# Mutating a nanobody against the acyl-coenzyme A thioesterase PaaI

Target, PaaI from Bacteroidota: MIVENHIQKDEFAKLIGIEILEAYNGYAKMRMPITKNHLNGLGSVQGGALFTLADYTMGAASNSMGGECVTLNAQIDYFRGKSEGVLISIAKPVKQGKTIILYDVEVRMEDTDQLIAVFRGTAFRKR

Starting nanobody, numbered sequentially along the chain: QVQLVESGGGSVQAGGSLRLSCAASGTLSDFNHVGWFRQAPGKEREGVAALNTKYGSTYYADSVKGRFTVSLDNAKNTVYLQMNSLKPEDTALYYCAATDNRDGIVYDPNDYDYWGQGTQVTVSA

Predicted starting complex, target first:
Amino acid sequence: MIVENHIQKDEFAKLIGIEILEAYNGYAKMRMPITKNHLNGLGSVQGGALFTLADYTMGAASNSMGGECVTLNAQIDYFRGKSEGVLISIAKPVKQGKTIILYDVEVRMEDTDQLIAVFRGTAFRKR
Amino acid sequence: QVQLVESGGGSVQAGGSLRLSCAASGTLSDFNHVGWFRQAPGKEREGVAALNTKYGSTYYADSVKGRFTVSLDNAKNTVYLQMNSLKPEDTALYYCAATDNRDGIVYDPNDYDYWGQGTQVTVSA
Repeated sequence: MIVENHIQKDEFAKLIGIEILEAYNGYAKMRMPITKNHLNGLGSVQGGALFTLADYTMGAASNSMGGECVTLNAQIDYFRGKSEGVLISIAKPVKQGKTIILYDVEVRMEDTDQLIAVFRGTAFRKR
Repeated sequence: QVQLVESGGGSVQAGGSLRLSCAASGTLSDFNHVGWFRQAPGKEREGVAALNTKYGSTYYADSVKGRFTVSLDNAKNTVYLQMNSLKPEDTALYYCAATDNRDGIVYDPNDYDYWGQGTQVTVSA
């Protein structure tokens, strides 16, 4: 299930190939096949691409409950570099208030479930 | 110390079905991965099916894909393996396994910390 809203209009997410698999009830799941355009100079997925994937996943999750949510802050820990394969990103709420929603997002390999990155973010409901 | 206990093994004709259960002394949803492995005589232990308990992702070996289903019932604290369309080559000792290691390969037995003693599945032609 994918709630229809403004999150589908994100041109930067489309540019880097993020696919929405699920977005409903404060939950979201994304898929991003790794391409050469994601790779840094050492041949691994660029940390910013991983951050974008995780942040977009939180954005879809928080906005799936109505209103307009934006990222207030976030941090990411990178566990493993990859040069190929498919990334899966899943956001789940940690604490859900009316204005402030804390999220955990994990980025993992589709085929092995091997951990790539862990993201903790705060979504802010503007309205 | 987590204890895992398998049940539901037995003998069945090819084409039949069995459902394995695995009960745990600790809460299964607190692990990162829970899964099923098997070992046939003279072969190495291999991953069959597993799941990520936090996110619900499931993994299947190519040899069982489409025939086996792994599931977790949090209310009963039990992981199941539904085995359909069984073949003689599915004959093996089946183990339940779990790990709280967040950084591992889901079907690699070396990444699992806790193991049951196994339940025998025998499929006759």

All structures and effects described here were computed, with outcomes taken from interface scores rather than from experiment.

## I105L

The first candidate, I105L in CDR3, ranked far lower than the starting design, which remained the incumbent. The binder's I105 had rested against target T112, but with leucine the complex could not be modelled reliably. The two side chains are isomers, so shape probably mattered here: isoleucine branches next to the backbone, leucine one carbon farther out.

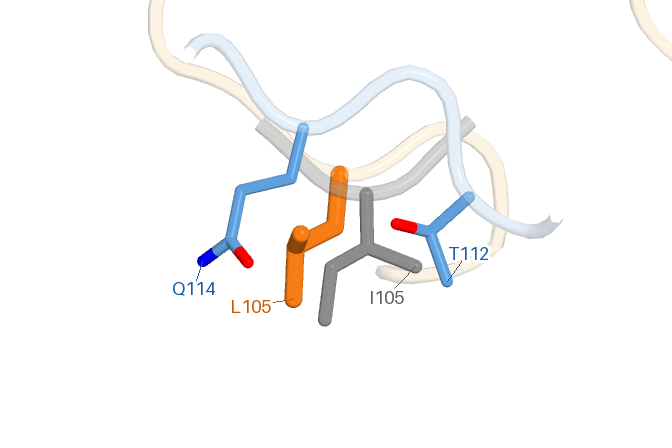
I105L beside target T112 and Q114, with the old side chain in gray, the new one in orange and target residues in blue. Only one of the repeated predictions is pictured each time, with dashes for its possible hydrogen bonds; the text goes by what most predictions agree on, which may be fewer bonds.

## Y55S, R102Y, G104S and I105L

Predicted affinity fell sharply with Y55S, R102Y, G104S and I105L, and no dependable binding geometry emerged. In the incumbent, CDR2's Y55 lay against target I90, K92 and E106, a surface that serine is too small to cover. CDR3's R102 formed a salt bridge with target E106, while G104 only grazed the target. Since I105L had been enough to cause such a drop, the discarded candidate said little about the other mutations.

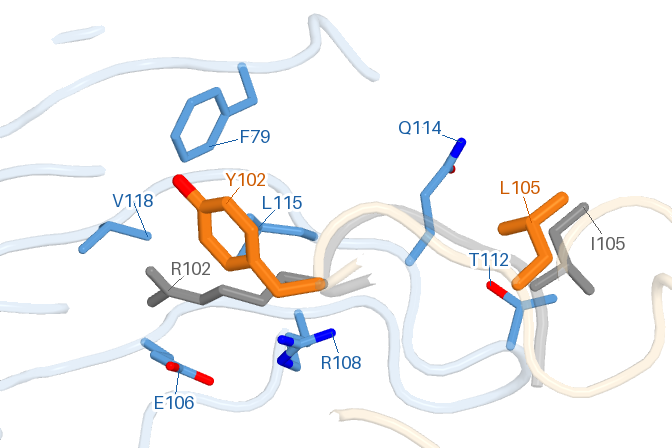
R102Y and I105L with target F79, E106, R108, T112, Q114, L115 and V118.

## N32D, Y55F, S57T and R102Y

The combination of N32D, Y55F, S57T and R102Y was superior by the score and became the incumbent. In CDR1, D32 turned a hydrogen bond to target R108 into a salt bridge. F55 kept the tyrosine's contacts, and T57 stayed as peripheral as the serine.

The binder's R102 had paired with target E106 and hydrogen-bonded to R108 through the backbone, but had also brought positive charge close to that arginine. Y102 instead lay against target F79 and L115, with a hydrogen bond between its backbone and that of L115. Nearby, binder D103 gained a backbone hydrogen bond to target Q114, while Y59 drew away from target D111. Better charge matching around R108 plausibly helped, although no mutation could be credited individually.

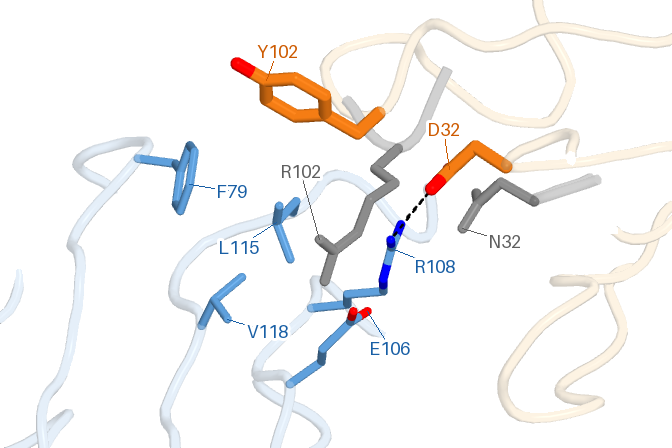
R102Y and N32D with target F79, E106, R108, L115 and V118.

## D103N

D103N in CDR3 was predicted to weaken binding greatly and was dropped. Asparagine kept the backbone hydrogen bond to target Q114 but lost the salt bridge with target R80. New contacts from binder K54 to target D104 and from binder V106 to target D113 did not compensate. Because the amide is nearly the same size as the carboxylate, the missing charge was the likely cause.

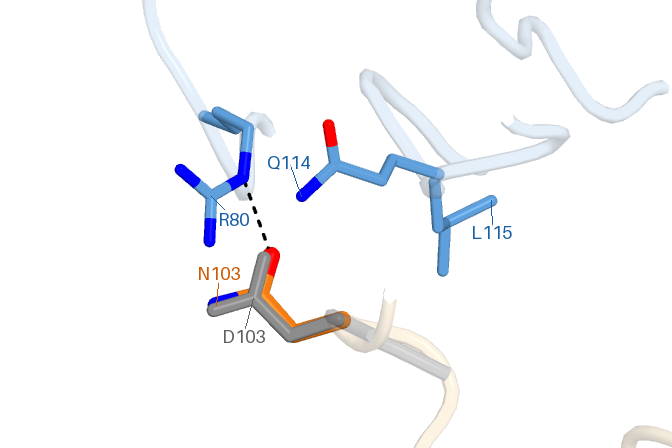
D103N near target R80, Q114 and L115.

## F55D, Y59S, G104D and Y107H

With F55D, Y59S, G104D and Y107H, the candidate ranked far below the incumbent, and its placement on the target was uncertain. F55D replaced the ring covering target I90, K92 and E106 with a short acid, which might be repelled by E106. Y59 and G104 had made only marginal contact, and Y107 had touched target T112. Any of the changes could have contributed, and none was kept.

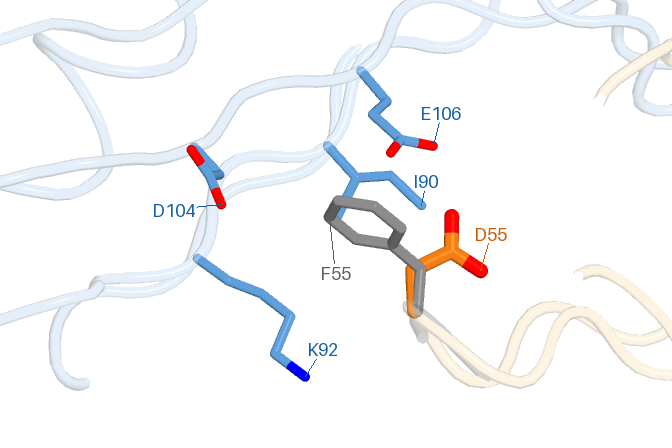
F55D, laid onto the earlier design's pose, with target I90, K92, D104 and E106.

## N52Y, Y102L and I105N

N52Y, Y102L and I105N together were expected to reduce affinity severely, leaving the incumbent in place. No convincing complex was obtained. The mutations put a bulky ring where CDR2's N52 had hydrogen-bonded to target D113, removed the aromatic group beside target F79 and L115, and placed a polar amide where I105 had met target T112 and Q114. Their effects could not be separated.

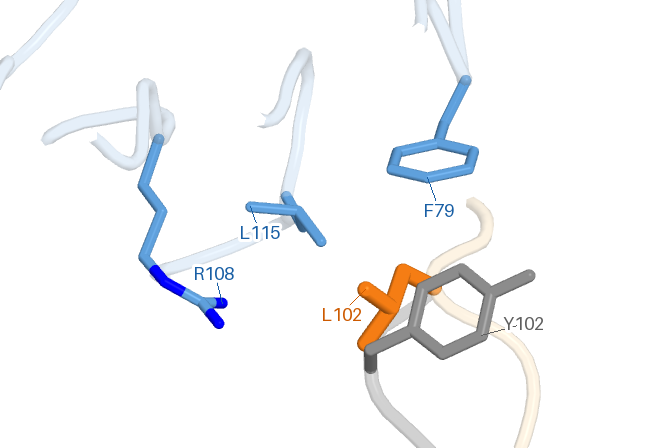
Y102L beside target F79, R108 and L115.

## T57H, D103S and I105L

The candidate carrying T57H, D103S and I105L was far inferior by the score and was set aside without a trustworthy model of the complex. Serine at binder position 103 could offer target R80 no charge, and I105L had already fared badly alone. With those probable causes present, little could be learned about histidine at the peripheral position 57.

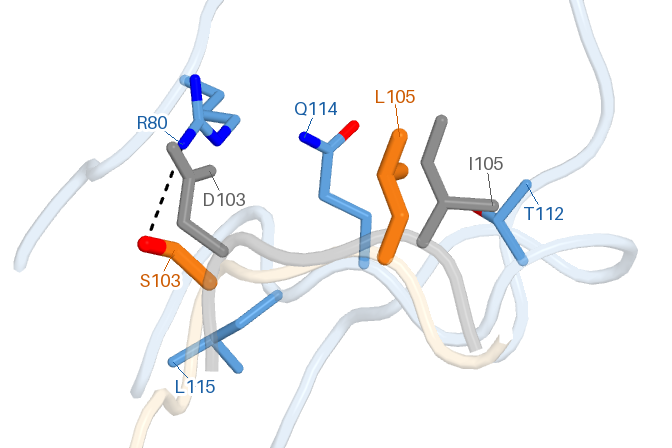
D103S and I105L with target R80, T112, Q114 and L115.

## Y59F

Predicted affinity rose with Y59F in CDR2, and this candidate became the incumbent. The tyrosine had only brushed target D111, whereas phenylalanine settled against target D113. Removing the hydroxyl may have let the ring sit more comfortably, or avoided the cost of stripping water from a polar group.

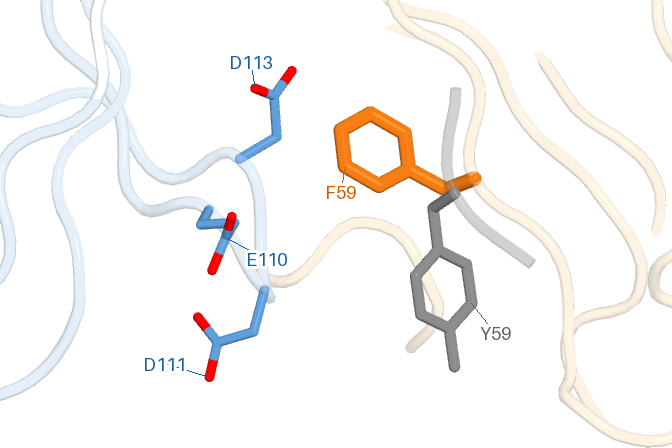
Y59F near target E110, D111 and D113.

## D100L, G104A and Y107L

The CDR3 mutations D100L, G104A and Y107L ranked higher than the incumbent, and all were carried forward. Position 100 had no persistent target contact before or after. A104 skimmed target T112, D113 and Q114, much as glycine had skimmed that loop, and L107 lost the tyrosine's faint contact with target D111 and T112. These contacts did not explain the gain. Alanine might have stiffened CDR3, but it was not tested alone.

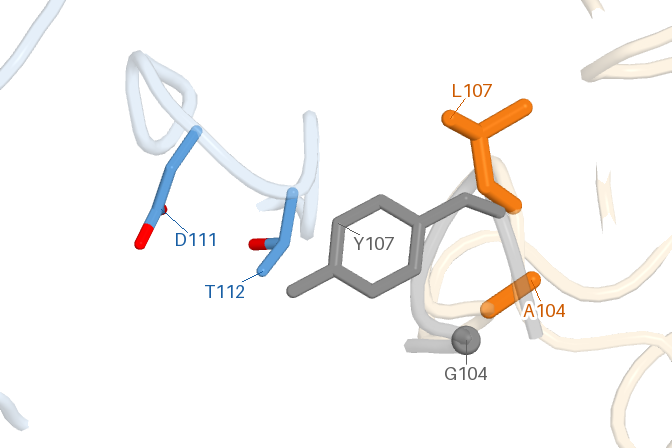
G104A and Y107L with target D111 and T112.

## F55Y, F59Y, Y102R and A104G

Restoring the starting residues through F55Y, F59Y, Y102R and A104G was predicted to weaken binding, so the incumbent stood. Y55 added a hydrogen bond to target E106, Y59 added one to target D113, and R102 regained its salt bridge with E106. However, R102 again approached the positive charge of target R108. The contacts of position 102 with target F79 and L115 disappeared, as did the backbone bond from binder D103 to target Q114. G104 remained marginal. Taken together, the added polar interactions apparently did not repay what was lost.

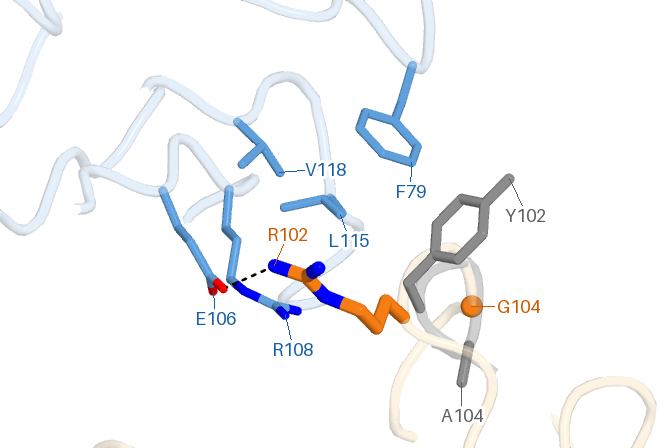
Y102R and A104G with target F79, E106, R108, L115 and V118.

## F59Y

On its own, F59Y was inferior by the score, and phenylalanine was retained. Tyrosine touched both D111 and D113 on the target and hydrogen-bonded to D113, so the contacts alone would have suggested a gain. A hydroxyl and a carboxylate must both give up water to pair, and that exchange may have been unprofitable here. The result agreed with the earlier comparison in the opposite direction.

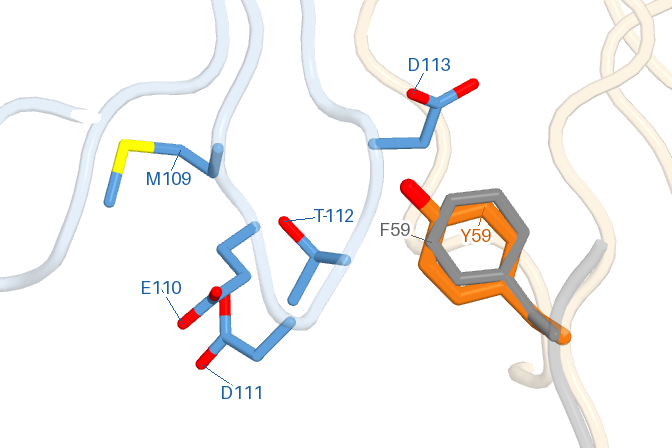
F59Y beside target M109, E110, D111, T112 and D113.

## N101D, Y102W and V106I

Predicted affinity dropped steeply with N101D, Y102W and V106I, and the incumbent was unchanged. Binder position 101 made no lasting target contact in either form. W102 still lay against target F79 and L115 but lost the backbone hydrogen bond to L115. I106 preserved the valine's backbone bond and contact with target T112, and also reached D113. The larger indole may have displaced the CDR3 backbone, though the other mutations could also have been responsible.

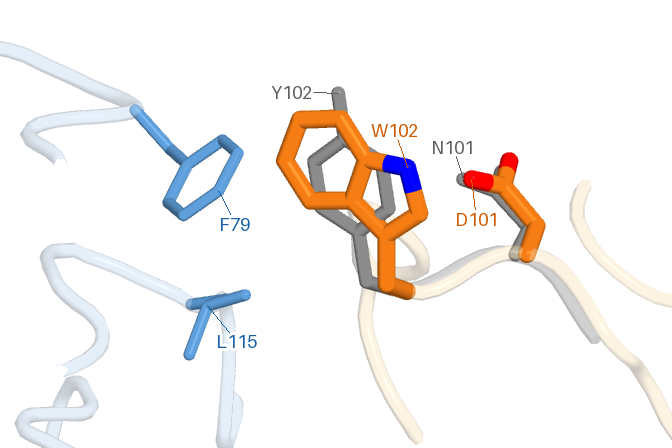
Y102W and N101D with target F79 and L115.

## F55V, D103L, A104S and V106P

F55V, D103L, A104S and V106P produced a candidate that ranked far lower and was not retained. Its binding mode was unresolved. Valine shrank the side chain covering target I90, K92 and E106, leucine removed the charge facing target R80, and proline altered the backbone that had paired with target T112. Any effect of serine at the lightly contacting position 104 was hidden among these changes.

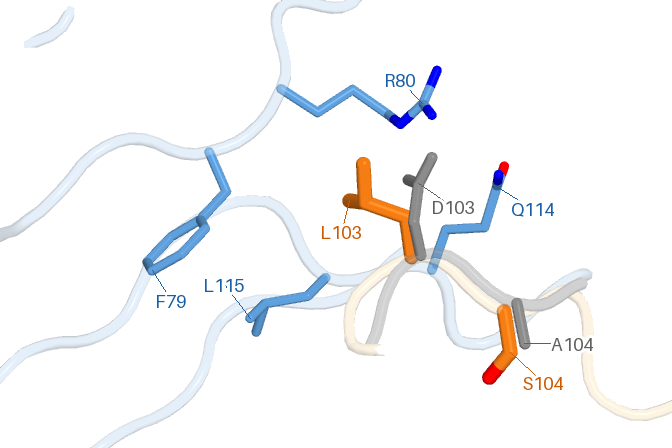
D103L and A104S, laid onto the earlier design's pose, with target F79, R80, Q114 and L115.

## V106R

The single CDR3 mutation V106R was expected to reduce affinity greatly and was rejected. Valine had nestled against target T112 while their backbones hydrogen-bonded; with arginine, the nanobody could not be placed with confidence. A positive charge might seem suited to a target loop containing E110, D111 and D113, but the long side chain probably fitted poorly where the backbones came so close.

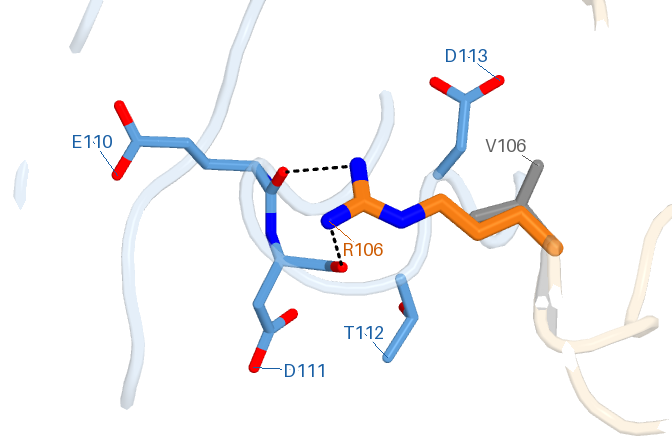
V106R near target E110, D111, T112 and D113.

## F55Y, Y102Q, D103E and I105V

The incumbent also outranked the candidate with F55Y, Y102Q, D103E and I105V, which was not kept. Much of the interface survived. E103 maintained the salt bridge with target R80, V105 still met target T112 and Q114, and Y55 added a hydrogen bond to target E106. Q102 kept the backbone bond to target L115 but no longer reached F79. Elsewhere, binder F59 gained contact with target D111, and binder K54 lost a salt bridge with target D104.

The decline was smaller than with D103N or I105L. This suggested that keeping the charge at 103 and the branching pattern at 105 limited the damage, although neither was isolated.

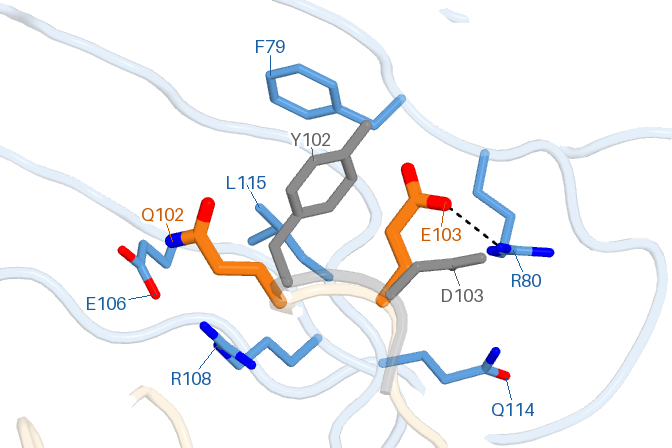
Y102Q and D103E with target F79, R80, E106, R108, Q114 and L115.

## D32G, F55V, F59S and V106L

D32G, F55V, F59S and V106L were jointly predicted to weaken binding severely, and the incumbent stayed. No reliable complex was found. Glycine removed the acid paired with target R108, valine and serine replaced the rings against target I90 and D113, and leucine changed the shape beside target T112. With all three CDRs altered, the loss could not be assigned to one site.

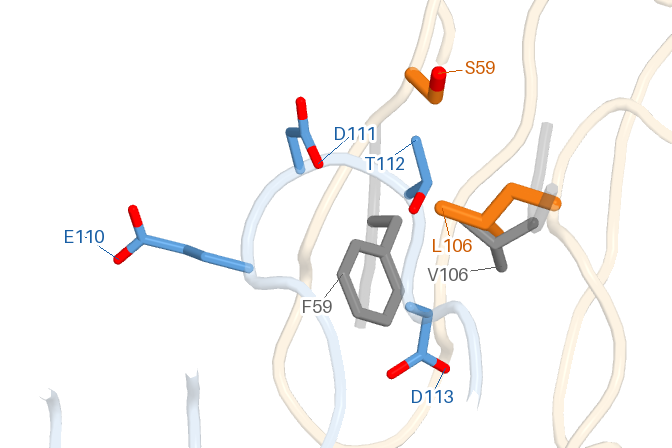
V106L and F59S with target E110, D111, T112 and D113.

## V106P

V106P alone was far inferior by the score and was discarded, again with no well-defined placement on the target. Proline lacks a backbone NH and restricts the chain's conformation, either of which could have disrupted the backbone pairing with target T112. This mutation was therefore sufficient for a drop like that of the earlier combination containing it.

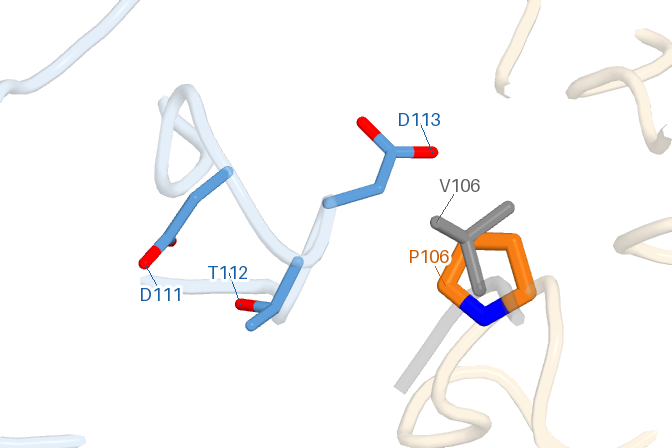
V106P beside target D111, T112 and D113.

## D103L

With D103L, predicted affinity fell far below the incumbent's, and aspartate was retained. Like asparagine, leucine preserved the backbone hydrogen bond to target Q114 while losing the salt bridge with R80. That a polar and a nonpolar replacement fared alike strengthened the inference that this position needed negative charge.

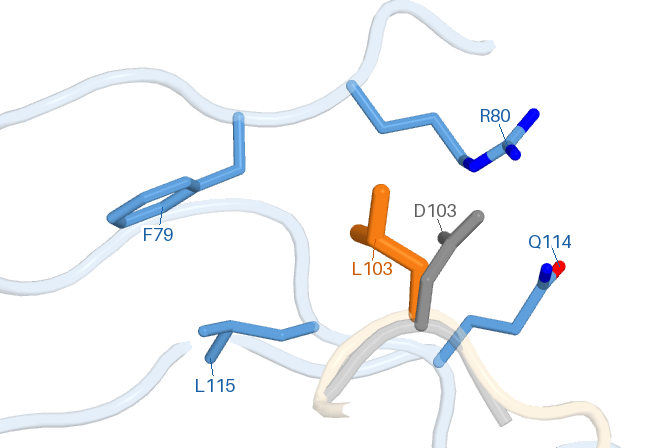
D103L with target F79, R80, Q114 and L115.

## The final design and what the target favored

The best design carried N32D, Y55F, S57T, Y59F, D100L, R102Y, G104A and Y107L. It ranked far higher than the starting nanobody, and its interface was predicted with confidence.

Final sequence: QVQLVESGGGSVQAGGSLRLSCAASGTLSDFDHVGWFRQAPGKEREGVAALNTKFGTTFYADSVKGRFTVSLDNAKNTVYLQMNSLKPEDTALYYCAATLNYDAIVLDPNDYDYWGQGTQVTVSA

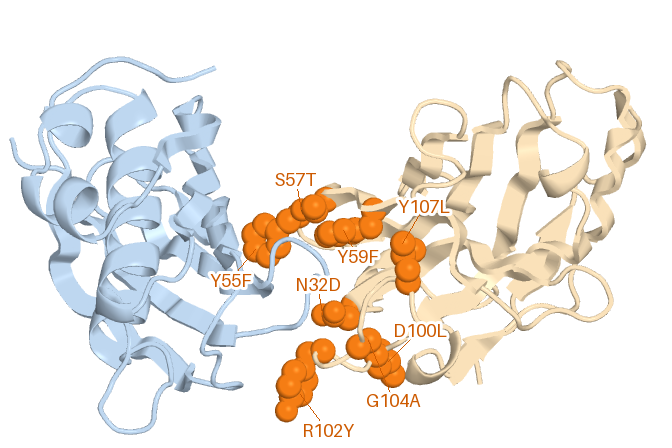
The final complex, with the target in pale blue, the binder in pale orange and side chains that differ from the start as orange spheres.

Along the target's loops, the predictions favored an acid at binder position 103 facing R80, isoleucine at 105 against T112 and Q114, and valine at 106 with its backbone paired to T112. Target D113 was held by hydrogen bonds from binder H33 and N52 and by the ring at 59, where phenylalanine was preferred to tyrosine. Single mutations supported the choices at 59, 103, 105 and 106.

The remaining preferences came from combinations and were less certain: tyrosine at binder position 102 against target F79 and L115, an acid at 32 opposite target R108, and phenylalanine at 55 over target I90, K92 and E106. Binder K54, never mutated, supplied positive charge to target D104 and E106.

The predictions argued against neutralizing position 103, placing leucine at 105, or placing proline or arginine at 106. More tentatively, they disfavored shrinking the aromatic side chains and bringing positive charge near target R108. An added hydrogen bond was not, by itself, a reason to expect stronger binding.